The target is a peptidase C39-like domain-containing protein from an archaeon.

Target sequence: MPTIELEKYPKIAQMDPRNGCIPVNIENTLKYYTENNYCEAKLLFFFISREMRPNFDQAAPILNSLLSGFEFIFKGRNEFEASINNMVEYLKENIDNQIPVLVSFEAQGGAHIRTLIEYNDTELIFFDPGDCQLKRFNYQTDQFKNSLRIDYHTLVIKPRE

Starting minibinder sequence: ENIFTLIFALAYKLLKNPEEGIDVKEALEKLKNISDKEEKKKFLEFLNALEKIAKIKDEEEAKEKIEETLEEVFDFYEYLRKKRQ

Folding the sequences together gives this model.
């Protein structure tokens, strides 16, 4: 099955180093699917206007209401039954269907969001909007597990039929 | 907080609680740290626009002008992002 077409994925850098990682990862994913005017700045203003500091579980229902052409699906530690193997299988399944997945990583000073765009037999491959580089994490060892926040937060974005 | 976030918060405050007005002091302090003169000029223009809007009594006129100003801020945000890449 074909993976995500890297040429269609826009690879846009985040502008706001503190608050831009969720909005710009959403922007990249929406623009991967369709031509649209959603951008980091508009999504930042939207979150401010809801007095929200977006975690994926809080953001998903509001985004579903705001962006009616897309479905936003949150899954975290409870949904994976605290199993990294369940999470990895979920991630692979989405990539097999050409669906990128936003994932929350542990970072100095809190969380950093990267978007899964590809995998192989040993690695999950993420786009990092902080430096526009691909970041690789071995899921056959504890490397991937140890890079995540304990909450295992993911956000899937799909166009609605 | 960076200057864009402060501008967004000011614009939102005007939309939500127009009678309370706005206070641009924190944004003006952040503006001092910007070395690029054209950037400073644009940010000052946005802050001045919001202060003028805060004095508009007609709620629909004020809302319309806030939305116009926000579109200009979004365009400038995108301009700077592309310029820095």

All structures and all shifts in binding described here are computed predictions, with no measurement to confirm them.

## Variant 1

With p.Glu1Gln, p.Asn2Thr and p.Arg81Pro, predicted binding is greatly reduced against the starting design, our initial reference. Originally, binder Glu1 and Asn2 hydrogen-bond to target Asn19 and Asp16, while binder Arg81 forms salt bridges with target Glu27 and Glu40. The variant has no reliable pose. Proline removes the charge and could disrupt helix 4, but its effect is not isolated.

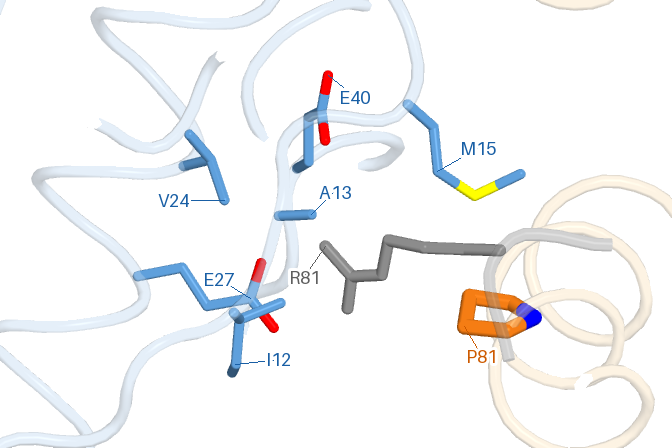
The p.Arg81Pro site near target Ile12, Met15, Glu27 and Glu40, with the old side chain gray, the new one orange and target residues blue. Only one of the repeated predictions is pictured each time, with dashes for its possible hydrogen bonds; the text goes by what most predictions agree on, which may be fewer bonds.

## Variant 2

Combining p.Glu1Trp, p.Asn2Tyr and p.Tyr77Leu greatly reduces predicted binding. The new N-terminal rings both touch target Asp16, but the hydrogen bonds from those positions disappear. In helix 4, binder Tyr77 lies against target Met15, Glu40, Ala41 and Leu44, whereas leucine reaches only Ala41. Either loss could contribute.

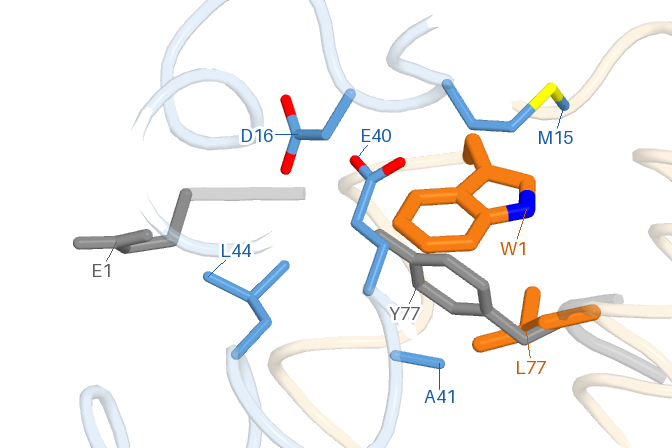
Changes p.Glu1Trp and p.Tyr77Leu near target Met15, Asp16, Glu40 and Ala41, with the old binder overlaid on the new pose.

## Variant 3

On its own, p.Tyr77Phe leaves predicted binding reduced. The ring still meets target Met15, Glu40 and Ala41, but loses Leu44 and, lacking a hydroxyl, the hydrogen bond to Glu40. Binder Arg81 also loses its salt bridge to that glutamate. These polar links may matter in this background.

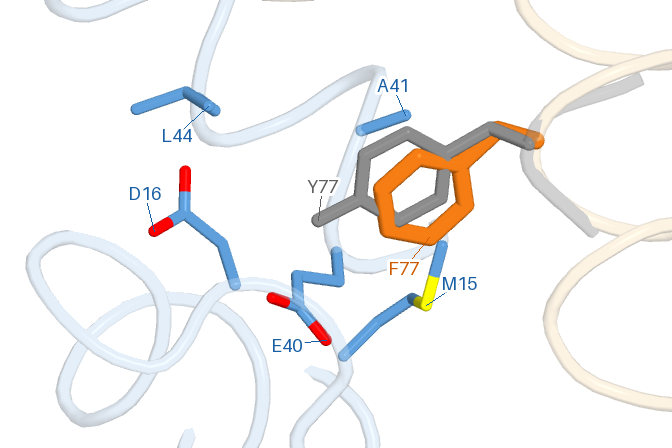
Change p.Tyr77Phe beside target Met15, Glu40, Ala41 and Leu44.

## Variant 4

Predicted binding is improved by p.Tyr12Lys, in helix 1. The tyrosine rests on target Ser49 and hydrogen-bonds to its backbone. Lysine gives up that bond, stays against Ser49 and adds a salt bridge to target Glu51. Pairing with this acidic loop residue probably explains the gain, and the variant becomes the reference.

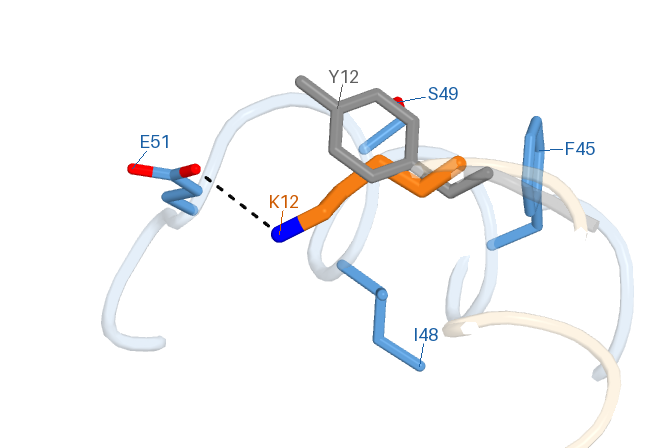
Change p.Tyr12Lys beside target Ser49 and Glu51.

## Variant 5

After p.Phe8Tyr, predicted binding is sharply reduced. Binder Phe8, in helix 1, sits against a hydrophobic patch of target Ala41, Leu44, Phe45 and Ile48. Tyrosine yields no dependable pose, perhaps because the patch offers its hydroxyl neither room nor a partner.

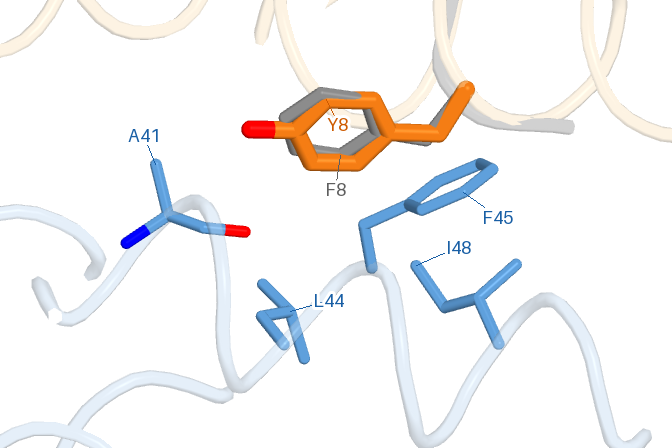
Change p.Phe8Tyr at target Ala41, Leu44, Phe45 and Ile48.

## Variant 6

At the same position, p.Phe8Leu greatly reduces predicted binding. Leucine retains target Leu44, Phe45 and Ile48 but no longer reaches Ala41. Elsewhere, binder Thr5 replaces Asn2 as the hydrogen-bond partner of target Asp16, and binder Arg81 loses its bridge to target Glu40. The smaller side chain may fit less well in this setting, though the contacts hardly explain so large a drop.

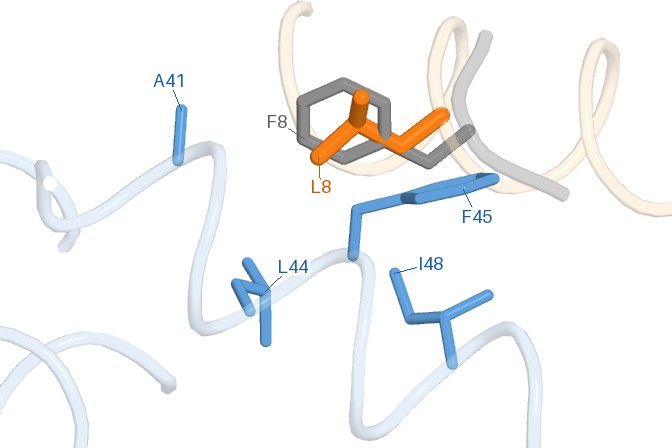
Change p.Phe8Leu against target Ala41, Leu44, Phe45 and Ile48.

## Variant 7

With p.Thr5Tyr, predicted binding is essentially unchanged. Threonine in helix 1 only grazes the target, while tyrosine settles against target Asn19, Leu44 and Ile48. Binder Glu1 gains a hydrogen bond to target Asn19, but binder Arg81 loses its bridge to target Glu40. Gains and losses may cancel, and the reference stays.

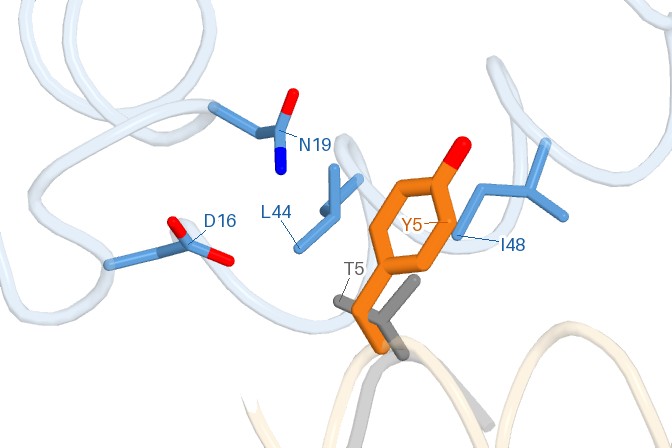
Change p.Thr5Tyr near target Asp16, Asn19, Leu44 and Ile48.

## Variant 8

Together, p.Phe8Leu, p.Lys12His and p.Tyr77Phe leave predicted binding about the same. Binder Leu8 again misses target Ala41, and binder Phe77 cannot hydrogen-bond to target Glu40. Histidine trades lysine's salt bridge with target Glu51 for a hydrogen bond and adds contact with target Phe45 and Ile48. It may be compensating for two changes that were each unfavorable alone. This variant is not carried forward.

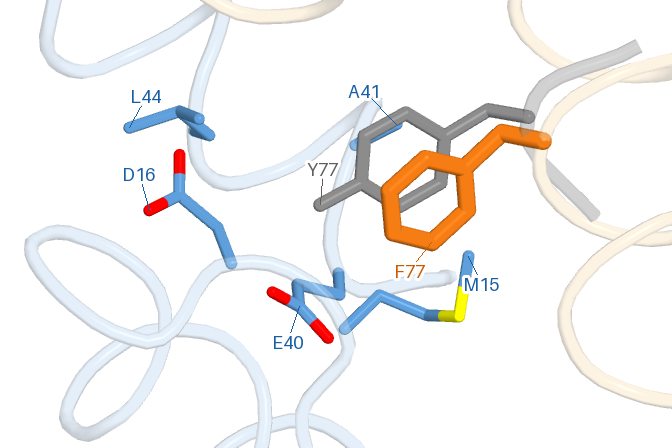
The p.Tyr77Phe site beside target Met15, Glu40 and Ala41.

## Variant 9

The set p.Thr5Tyr, p.Lys12His and p.Tyr77Phe improves predicted binding. Binder Tyr5 covers target Asn19, Leu44 and Ile48, and binder Phe77 keeps its packing without the bond to target Glu40. Binder His12 hydrogen-bonds to target Glu51, while binder Lys16 now supplies the salt bridge to it.

Neither the tyrosine nor the phenylalanine helped alone, and histidine is untested alone, so the credit belongs to the combination. All three enter the reference.

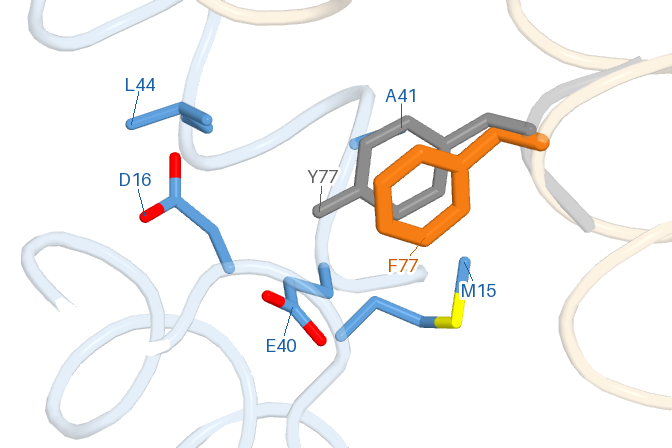
Change p.Tyr77Phe with target Met15, Asp16, Glu40, Ala41 and Leu44.

## Variant 10

Predicted binding is greatly reduced with p.Glu1Phe, p.Tyr5His and p.Arg84Lys. Binder Glu1 gives up a salt bridge to target Arg18 and a hydrogen bond to target Asn19, and the phenylalanine lies on target Met15 and Pro17 instead. Binder His5 keeps only target Ile48, while binder Lys84 meets target Met15 as arginine did. The losses at positions 1 and 5 are the likelier causes.

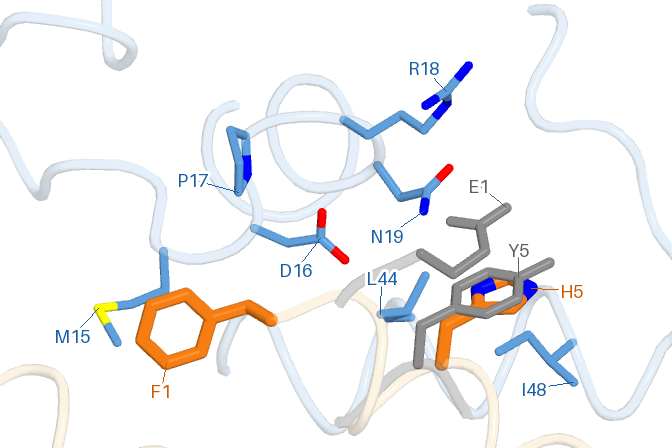
Changes p.Tyr5His and p.Glu1Phe near target Met15, Pro17, Arg18, Asn19, Leu44 and Ile48.

## Variant 11

Introducing p.Glu1Thr, p.His12Ile and p.Lys16Tyr strongly reduces predicted binding. Binder Thr1 merely brushes target Pro17. Binder Ile12 touches target Phe45, Ile48 and Ser49 but cannot hydrogen-bond through its side chain, and binder Tyr16 finds no lasting contact. Target Arg18 and Glu51 thus lose their polar partners, which the added hydrophobic contact apparently cannot replace.

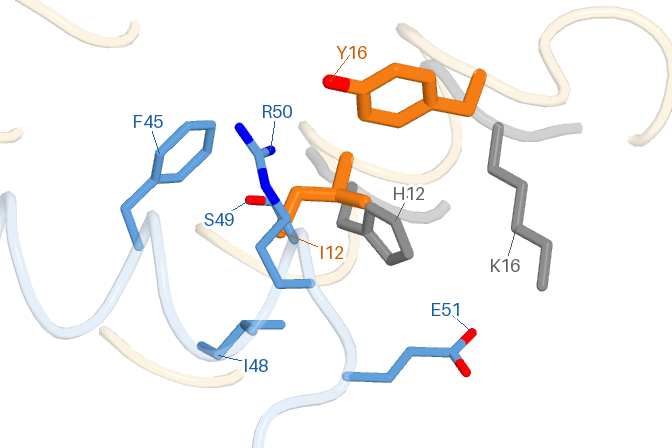
Changes p.His12Ile and p.Lys16Tyr near target Phe45, Ile48, Ser49 and Glu51.

## Variant 12

The single change p.Phe74Gln leaves predicted binding far lower. From helix 4, binder Phe74 presses against target Ala41, Lys42 and Phe45. With glutamine, no credible pose emerges, suggesting that this surface needs a large nonpolar partner.

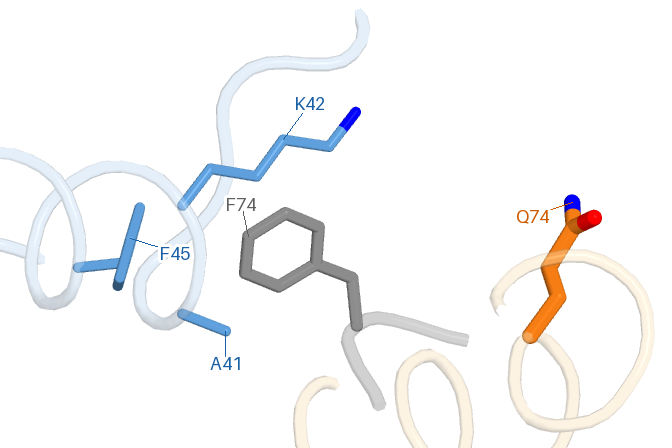
Change p.Phe74Gln near target Ala41, Lys42 and Phe45, with the variant overlaid on the earlier design's pose.

## Variant 13

With the charge reversal p.Glu78Lys, predicted binding is greatly reduced. Binder Glu78 touches target Cys39 and sits near the similarly charged target Glu27, so lysine might seem a sensible swap. Yet the variant has no reliable pose. The old contacts do not explain this, although repulsion from target Lys31 or Lys42 is possible.

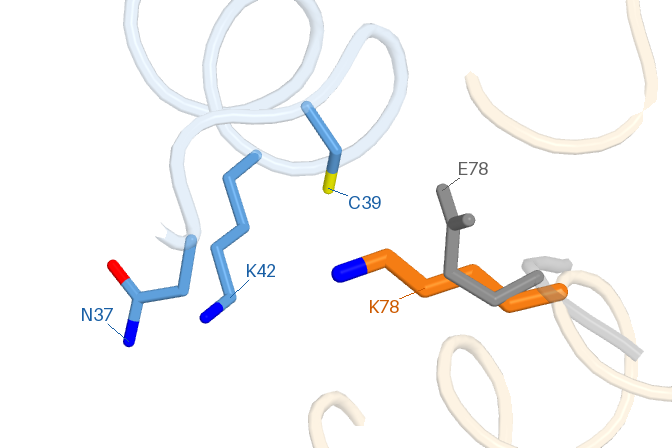
Change p.Glu78Lys near target Asn37, Cys39 and Lys42, with the variant overlaid on the earlier design's pose.

## Variant 14

Applied to the current reference, p.Phe8Leu improves predicted binding. This time leucine keeps the whole patch of target Ala41, Leu44, Phe45 and Ile48. Binder His12 additionally reaches target Phe45, binder Phe77 reaches target Cys39, and binder Glu1 gains a salt bridge to target Arg53.

The background differs from that of variant 6 by binder Tyr5, His12 and Phe77. With these rings present, a smaller residue at position 8 may let the interface settle more closely. This becomes the reference.

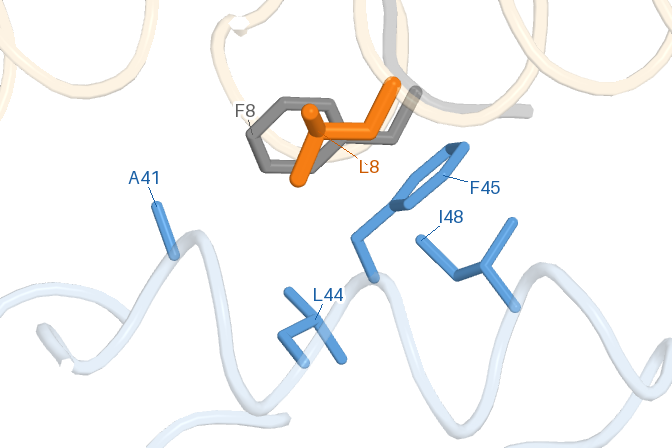
Change p.Phe8Leu among target Ala41, Leu44, Phe45 and Ile48.

## Variant 15

With p.Leu8Ala, p.Lys16Arg and p.Arg81Leu, predicted binding is steeply reduced, and no trustworthy pose remains. Alanine is probably too small for the hydrophobic patch, and leucine cannot replace the salt bridge from binder Arg81 to target Glu27. Arginine at least preserves the charge facing target Glu51. The separate effects are unknown.

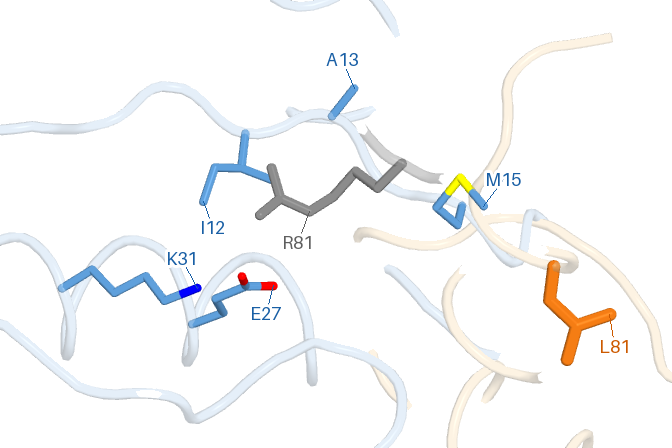
Change p.Arg81Leu near target Ile12, Met15, Glu27 and Lys31, with the variant overlaid on the earlier design's pose.

## What the target wants

The best design is variant 14, carrying p.Thr5Tyr, p.Phe8Leu, p.Tyr12His and p.Tyr77Phe. Its modelled interface is confident, and its predicted binding is greatly improved over the start.

Final sequence: ENIFYLILALAHKLLKNPEEGIDVKEALEKLKNISDKEEKKKFLEFLNALEKIAKIKDEEEAKEKIEETLEEVFDFFEYLRKKRQ

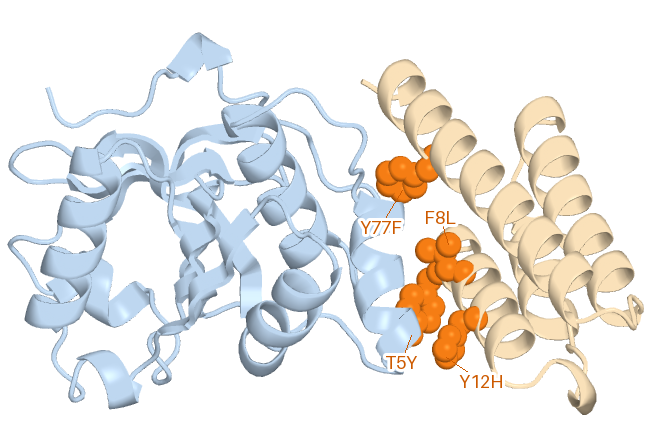
The final complex, with the target pale blue, the binder pale orange and side chains that differ from the start as orange spheres.

The predictions favor a hydrophobic center, with binder Tyr5, Leu8, Leu70, Phe74 and Phe77 covering the target helix around Ala41, Leu44, Phe45 and Ile48. Position 74 suits a large nonpolar side chain. Position 8 takes phenylalanine or leucine depending on its neighbors, and phenylalanine at 77 likewise fares well only in combination.

Around that center, they favor polar partners: binder His12 and Lys16 for target Glu51, binder Glu1 for target Arg18, Asn19 and Arg53, and binder Arg81 for target Glu27. Binder Glu78, which pairs with target Lys31 in the final model, is best left acidic.

The clearest changes to avoid, on these predictions, are tyrosine at binder position 8, glutamine at 74 and lysine at 78. Replacing Glu1 or Arg81 also looks risky, though each was only changed alongside other residues.